The target is eukaryotic translation initiation factor 3 subunit K from flowering plants (Mesangiospermae).

Target sequence: MGREREPQKPQQQQPPQQQQQQVSYTVDQLVAINPYNPDILSELENNVNEQVSSQTYSLDANLCLLRFYQFEPERMSTQIVARILVKALMAMPAPDFGLCLFLIPERVQMEEQFKTLIVLSHYLEVCLCLCNFSCSNVWSERSFTYLFHLQTGRFRQFWDEAAKSRHIVEAVPGFEQAIQSYAIHLLSLTYQKVPRSVLAEAINVEGLSLDKFLEHLVANSGWILEKGHGKGQLIVLPRKEFNHPELKKNTADGIPLEHITRIFPILG

Starting nanobody, numbered sequentially along the chain: QVQLQESGGGLVQAGGSLRLSCAASGNTLSDYPVGWYRQAPGKEREFVAAIYIYDIPNYADSVKGRFTISRDNAKNTVYLQMNSLKPEDTAVYYCASDRYSYWGQGTQVTVSS

Co-folded model of the target and the binder:
């Protein structure tokens, strides 16, 4: 029964089954013991900052913190909330951004930094819908080309918007690489061989920087380049077993192409 | 339950090379980002390198061109190849992953002049 801190079990209290010397609880254990303890709020905020610095991620701890902010809105740190949302973006295709956003008051969502993050999430979600639609149906070659052009344009819009918001996203190390991994995963599901220009747009790397990027991956990670150099080059991606059920969700199954064009902003 | 184990540190002279390993027991590392971090005495822990799901690397500016992060899925291990080592690379090196929020004891790297 030694407890913990915060346990309020009368006089007795503690997680009775296990006591570490100088007990130290994980965030999950602290929430389980006493979810209403104000000291937990500080620990949850520290946990977010550790996720950023160590490039780790805990959706459950982040959702717990957002729920605390609902009960204690005067203690909300918008910097912490922004970090939670950036980490959730990096978890695409998982639905984590939407889950976090649901717990954030509308007035906070209307702030410019959060509007920007919502726009970024929209571009990534559109790319996912296009990927699911492409994978779930048989299309003429011309329709396939059109769908891929739409997807490439949404990644371009994503990177352009992210560049305008560097101070938000650059505060979280690994953001660029996580989004590049997501983009490459979507391309691996829709292409057997990825054209160089498509890859360049999706990962926001071009020219000599792209050559260096590919050189390292070919040497170290099983990427294969076909056809010479330049614009005719095709890239064969290594097979990965990143099996996320949301990526295969079929909300787009059977959706007509004209319906997709009304959903996605292609009129620009 | 699951732990990350660092190994491969040691004493090496400037200009030399070392290869660090980060191995996981239990679950696979191939589906998650894995990072290397280092802490010199009296300094804060700093980011060194990370590898993402398609083996896309990210490096701190101080190590670009000298260090290479890679992954061996068959061994469930992430490697940090450190070339052209400098005395300022002296630190305890740690690995961490999205899936594991626990830091091990690390592995000491000492670069003599």
């Amino acid at each position: 029964m030694g407890r913990e801190r915060e346990p309020q079990k009368p006089q007795q209290q503690q997680p009775p089954q296990q006591q570490q010397q100088q007990v130290s609880y994980t965030v999950d254990q602290l929430v389980a013991i006493n979810p209403y303890n104000p000291d937990i709020l500080s620990e949850l905020e520290n946990n977010v900052n550790e996720q950023v610095s160590s490039q780790t991620y805990s959706l459950d701890a982040n959702l717990c913190l957002l729920r605390f902010y609902q009960f204690e809105p005067e203690r909300m740190s918008t910097q912490i909330v922004a970090r939670i949302l950036v980490k959730a973006l990096m978890a695409m295709p998982a639905p984590d951004f939407g889950l976090c956003l649901f717990l954030i008051p509308e007035r906070v969502q209307m702030e410019e930094q959060f509007k920007t993050l919502i726009v970024l999430s929209h571009y990534l979600e559109v790319c996912l819908c296009l990927c699911n639609f492409s994978c779930s149906n048989v299309w003429s070659e011309r329709s396939f080309t059109y769908l891929f052009h739409l997807q490439t344009g949404r990644f371009r819009q994503f990177w352009d918007e992210a560049a305008k918001s560097r101070h938000i996203v650059e505060a979280v190390p690994g953001f660029e690489q996580a989004i590049q991994s997501y983009a490459i995963h979507l391309l691996s599901l829709t292409y057997q061989k990825v054209p160089r220009s498509v890859l360049a747009e999706a990962i926001n790397v071009e020219g000599l920087s792209l050559d260096k990027f590919l050189e390292h991956l070919v040497a170290n990670s099983g990427w294969i380049l076909e056809k010479g150099h330049g614009k005719g080059q095709l890239i064969v991606l290594p097979r990965k077993e990143f099996n996320h059920p949301e990526l295969k969700k079929n909300t787009a199954d059977g959706i007509p192409l004209e319906h997709i064009t009304r959903i996605f902003p292609i009129l620009g | 339950q699951v732990q990350l184990q660092e190994s491969g540190g040691g004493l090496v002279q400037a200009g030399g090379s070392l290869r660090l390993s980060c191995a996981a027991s239990g679950n696979t590392l191939s589906d998650y980002p894995v990072g290397w971090y280092r802490q010199a005495p009296g300094k804060e822990r700093e980011f060194v390198a990370a590898i993402y799901i398609y083996d896309i690397p990210n490096y701190a500016d101080s190590v670009k061109g000298r260090f290479t992060i890679s992954r061996d899925n068959a061994k469930n291990t992430v490697y940090l190849q450190m070339n052209s080592l400098k005395p300022e690379d002296t630190a305890v090196y740690y690995c961490a992953s999205d899936r594991y929020s626990y830091w091990g004891q690390g592995t000491q790297v000492t670069v003599s002049s």

The structures here are computed rather than measured, so read every effect on binding as a prediction.

## Step 1: I56G and N58Q

Is the variant with I56G and N58Q predicted to be the better binder? No, it is predicted to be far worse.

In the starting binder's CDR2, I56 rests against target Q177, Q180, S181, I184 and F213, while N58 lies against target Q177. The variant has no reliable pose. Glycine removes a hydrophobic anchor and makes the loop more flexible, a plausible cause, though the longer glutamine may contribute. Neither substitution is kept.

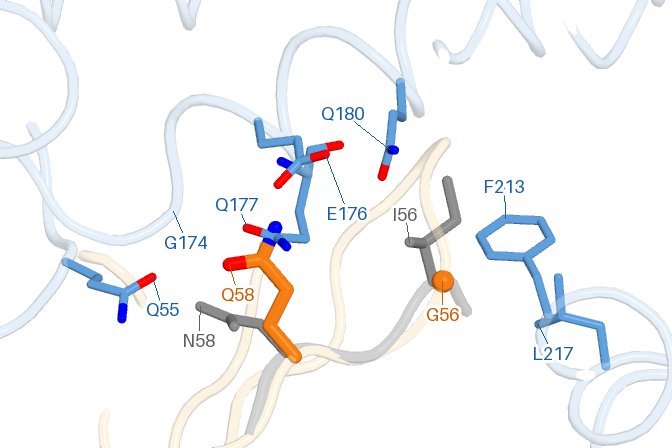
I56G and N58Q laid onto the earlier pose near target Q177, Q180 and F213, with old side chains gray, new ones orange and target residues blue. Only one of the repeated predictions is pictured each time, with dashes for its possible hydrogen bonds; the discussion ignores those that don't recur across predictions.

## Step 2: D55N

Could D55N cost the binder some of its grip? Yes, the predicted grip loosens.

Binder D55, in CDR2, hydrogen-bonds to target S221. Asparagine is similar in shape but neutral, so the lost charge may matter, although the variant's placement is too uncertain to tell. The starting design remains the running best.

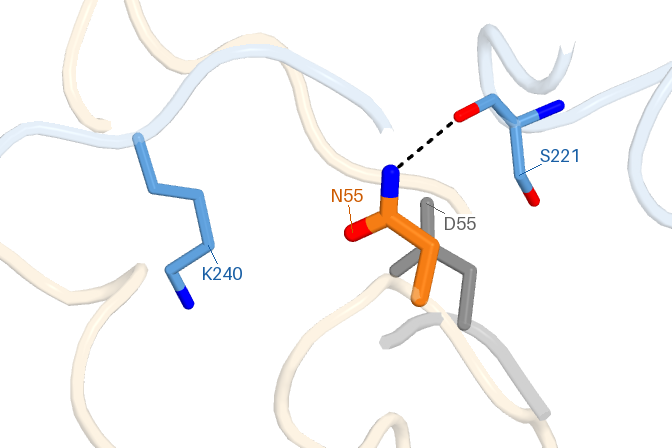
D55N beside target S221 and K240.

## Step 3: D31N and Y54Q

Does the variant with D31N and Y54Q retain less affinity than the running best? No, it is predicted to hold more.

In CDR2, glutamine keeps the tyrosine's contacts with target I184 and H185, including the hydrogen bond to H185, but loses target S188 and K240. In CDR1, D31 grazes target E241, whereas N31 grazes target F242 and H244. Removing an acid near a glutamate may ease repulsion, but the pose also shifts, and neither substitution can claim the gain alone. Both carry forward.

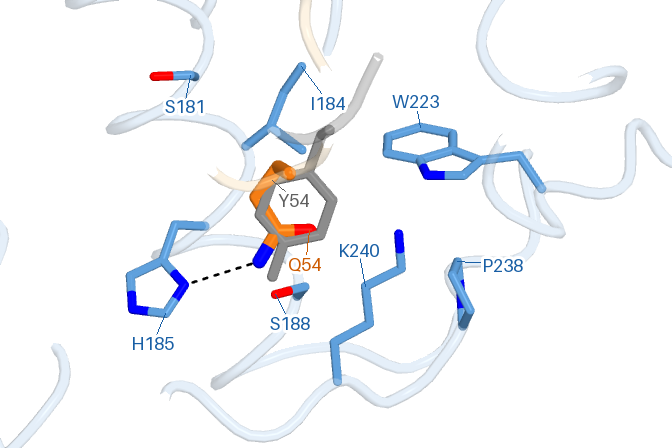
Y54Q among target I184, H185, S188 and K240.

## Step 4: P57E and N58V

Do P57E and N58V weaken or strengthen binding? They weaken it sharply in the prediction.

In the running best's CDR2, P57 leans on target H216, and N58 touches target Q177 and hydrogen-bonds to target Q55. Valine's side chain cannot make that bond, and glutamate puts a charge where a nonpolar ring was. Either could hurt, and no dependable pose emerges to tell them apart. Both are dropped.

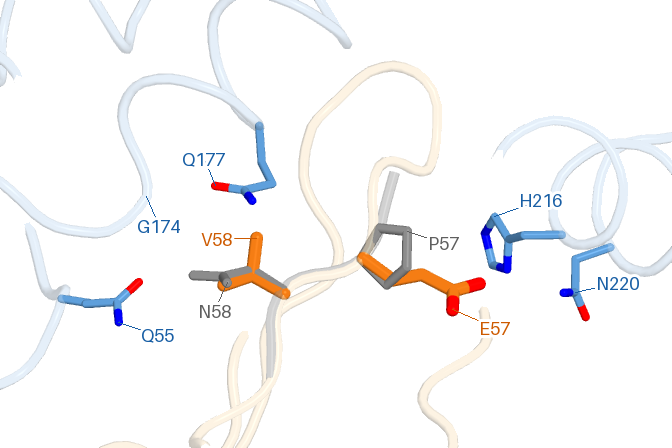
P57E and N58V laid onto the earlier pose near target Q55, Q177 and H216.

## Step 5: I53P and D55G

Is I53P with D55G something I'd regret ordering? No, the pair improves predicted binding.

Binder I53 lies against target S181 and H185, while proline only brushes S181. Glycine gives up D55's salt bridge to target K240 but hydrogen-bonds to target S221 through its backbone. As the pose shifts, binder Q54 trades target H185 for hydrogen bonds to target S181. Proline restricts a backbone and glycine permits unusual turns, so together they may give CDR2 a better-fitting shape. Both join the running best.

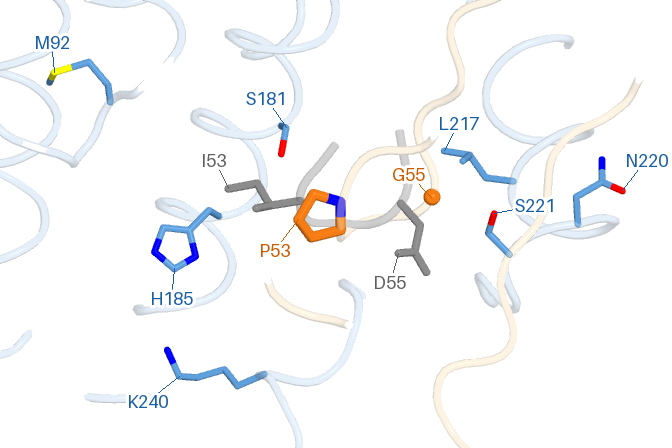
I53P and D55G near target S181, H185, S221 and K240.

## Step 6: P33R, Q54Y and S101G

If the variant with P33R, Q54Y and S101G were made, would it lose grip? No, its grip is expected to tighten.

In CDR1, P33 has no lasting contact, but arginine reaches target Q55 and hydrogen-bonds to it, backbone included. The restored Y54 gives up glutamine's bonds to target S181, spreads across target I184, H185, S188, P238 and K240, and hydrogen-bonds to H185 and S188. Its backbone bond to target W223 persists. In CDR3, S101G loses only a faint touch on target R5.

All three are kept. Since leaving tyrosine and returning to it both accompany gains, its value may depend on the surrounding residues, or the accompanying substitutions may be responsible.

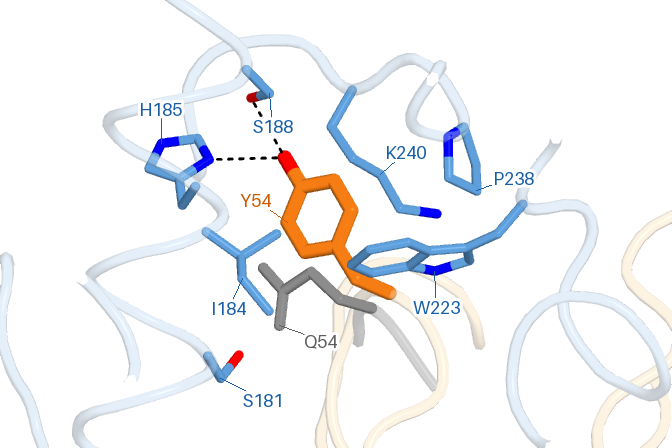
Q54Y among target I184, H185, S188, W223 and P238.

## Step 7: R99G

Is the R99G variant predicted to be the better binder? No, the two come out comparable.

Binder R99, in CDR3, only skims target A91 and A94, and glycine makes no persistent contact. The arginine apparently contributes little, and the running best stands.

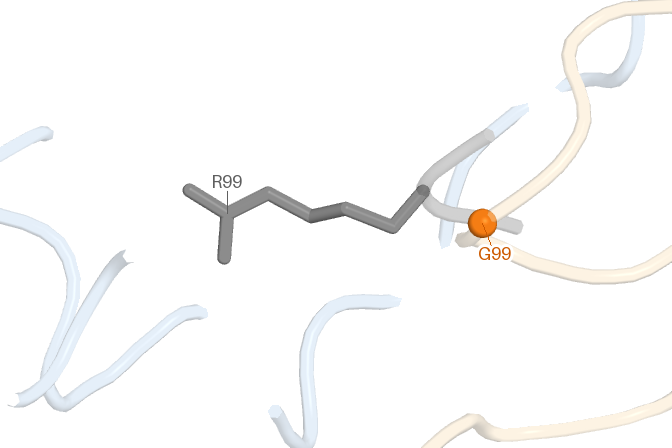
R99G, with the old binder laid onto the new pose and no target residue close enough to draw.

## Step 8: Y32I and G55N

Could Y32I and G55N cost the binder some grip? Yes, the modeled grip loosens.

Position 32, in CDR1, has no stable target contact either way. Binder G55 lightly touches target L217 and S221, and asparagine adds hydrogen bonds to S221. However, the pose moves and binder I56 loses target F213. The new bonds may come at the expense of hydrophobic packing, or Y32I may disturb its own loop. Neither is kept.

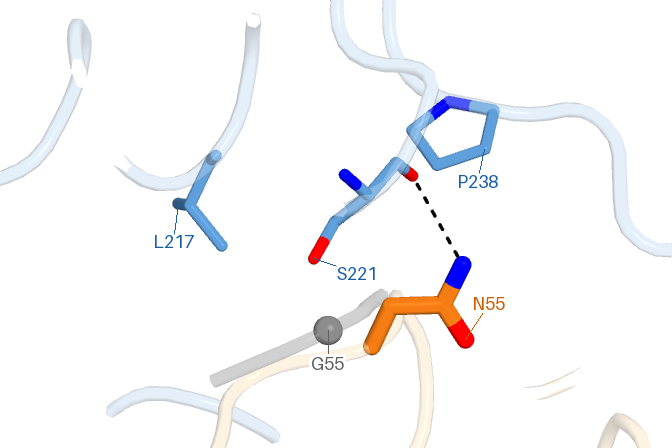
G55N beside target L217, S221 and P238.

## Step 9: S30G and R99Y

Does the variant with S30G and R99Y retain less affinity than the running best? No, it is predicted to retain about the same.

Binder position 30, in CDR1, brushes target K240 as either serine or glycine. Tyrosine at 99 loses arginine's slight contact with target A91 and A94 and finds no replacement. Both positions seem peripheral, and the running best is unchanged.

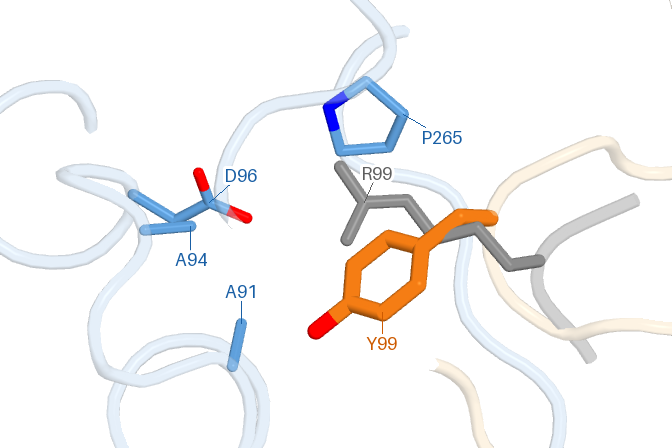
R99Y near target A91, A94 and D96.

## Step 10: Y54W

Does Y54W weaken or strengthen binding? Neither; predicted binding is roughly steady.

Tryptophan covers the same patch as tyrosine, keeps the backbone bond to target W223 and extends to target L237 and F242. Lacking the hydroxyl, it loses the hydrogen bonds to target H185 and S188. The extra packing plausibly offsets that loss. Tyrosine stays.

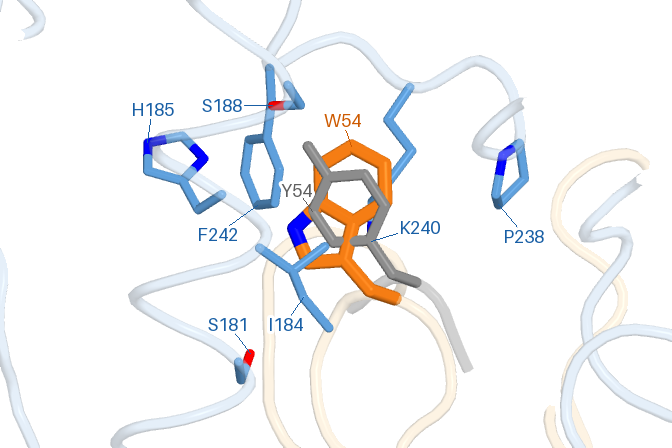
Y54W among target I184, H185, S188, P238 and F242.

## Step 11: G101N

Is G101N something I'd regret ordering? Not really; predicted binding is essentially unchanged.

Neither residue makes a lasting target contact at this CDR3 position, so the added amide appears to have no partner. Glycine stays.

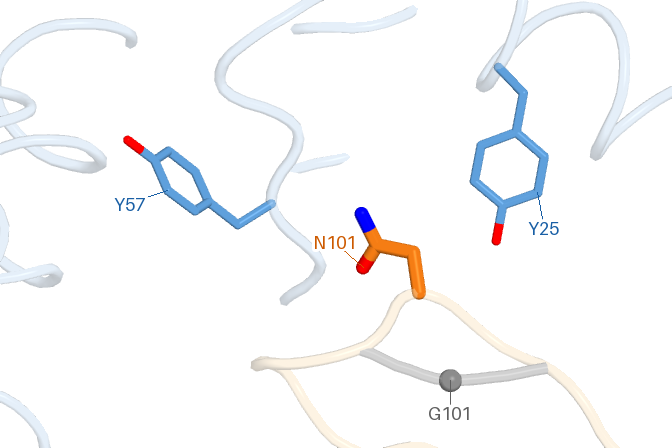
G101N with target Y25 and Y57.

## Step 12: P57I

If the P57I variant were made, would it lose grip? No, its grip is predicted to tighten.

Binder P57 rests on target H216, while isoleucine only grazes target H216 and Q177. In the shifted pose, framework W103 gains contact with target T56, but framework E44 approaches the like-charged target E50. Binder Y52 loses a hydrogen bond to the target G174 backbone, and binder R33 loses one of its bonds to target Q55.

These contacts do not readily explain the gain. Removing proline's backbone constraint may let CDR2 settle better. P57I carries forward.

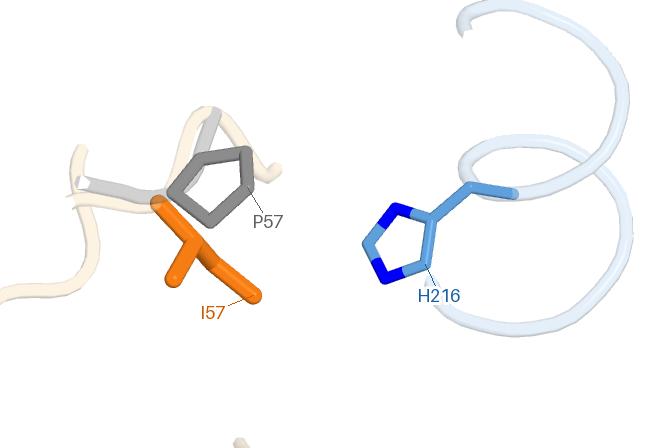
P57I beside target H216.

## Step 13: I56V and I57T

Is the variant with I56V and I57T predicted to be the better binder? No, it looks about equal.

The shorter valine keeps target Q177 and F213 but loses target S181 and I184. Threonine grazes target Q177 and H216 as isoleucine does, and binder R33 loses its bond to the target Q55 backbone. A smaller hydrophobic residue seems sufficient at 56 in this pairing, and 57 may not need isoleucine specifically. The running best keeps both isoleucines.

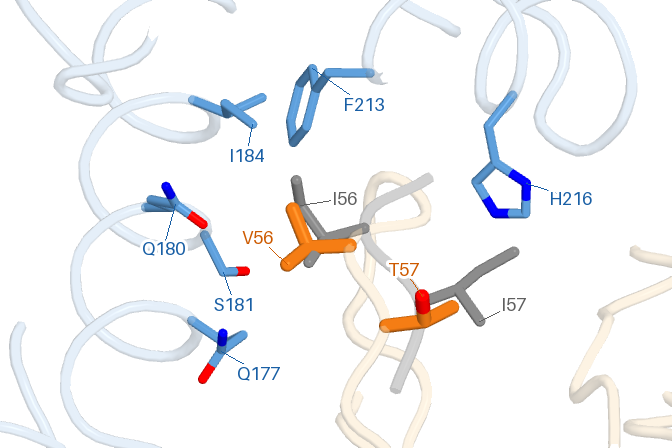
I56V and I57T near target Q177, I184, F213 and H216.

## Step 14: S30A, G55D and I57P

Could S30A, G55D and I57P cost the binder some grip? Yes, the predicted grip loosens greatly.

Binder position 30 has no steady contact before or after. Aspartate hydrogen-bonds to target S221, which glycine only brushes, and proline keeps a light touch on target Q177 but loses target H216. Binder R33 regains a bond to target Q55, but binder Y54 loses its backbone bond to target W223, and binder W103 leaves target T56.

Undoing P57I probably accounts for part of the drop, and a side chain at 55 may also unseat the loop. None of the three is kept.

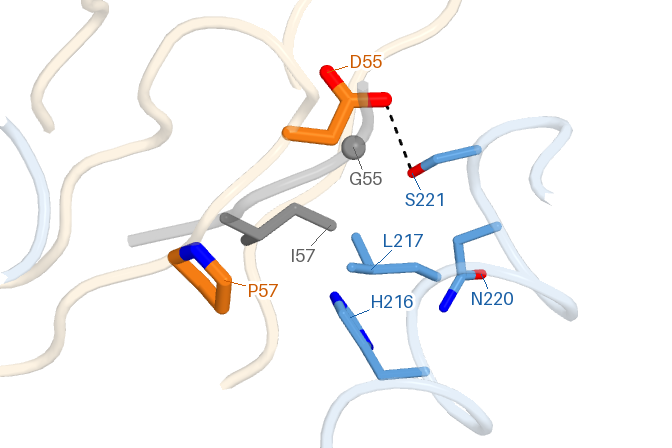
G55D and I57P near target H216, L217 and S221.

## What this target wants

The best design comes from step 12 and is predicted to bind far better than the start, with a confidently modeled interface. It carries D31N, P33R, I53P, D55G, P57I and S101G.

Final sequence: QVQLQESGGGLVQAGGSLRLSCAASGNTLSNYRVGWYRQAPGKEREFVAAIYPYGIINYADSVKGRFTISRDNAKNTVYLQMNSLKPEDTAVYYCASDRYGYWGQGTQVTVSS

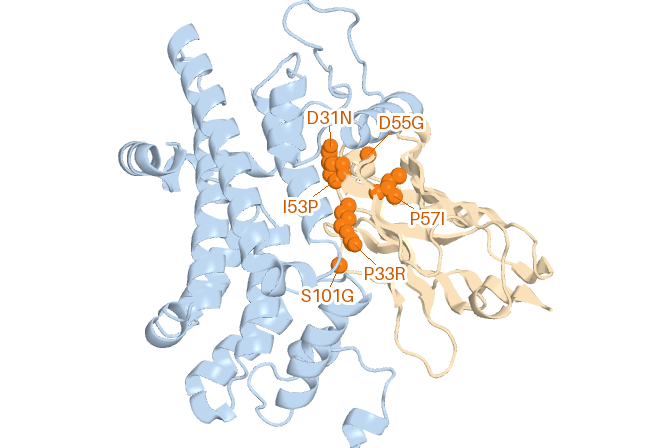
The final complex, with the target pale blue, the binder pale orange and side chains that differ from the start as orange spheres.

The predictions favor an interface centered on CDR2. Binder 54 suits a large aromatic, tyrosine or tryptophan, against target I184, H185, S188 and P238, with its backbone bonded to target W223. Binder 56 suits a branched hydrophobic residue against target Q177 and F213, while binder Y52 covers target Q177, A178 and S181. The favored loop has proline at 53, glycine at 55 and isoleucine or possibly threonine at 57, though only P57I is shown to help on its own.

A second patch surrounds target S54, Q55 and T56. Binder R33, Y37 and N58 supply hydrogen bonds to target Q55, and framework Y37, F47 and W103 provide aromatic packing. Binder positions 30, 99 and 101 appear tolerant of change.

The predictions argue against asparagine at binder 55, or restoring aspartate there once glycine is in place, even though both can hydrogen-bond to target S221. They also disfavor proline at 57 in this loop. Glycine at 56, glutamate at 57 and replacements for N58 deserve caution, though each appears only alongside another substitution.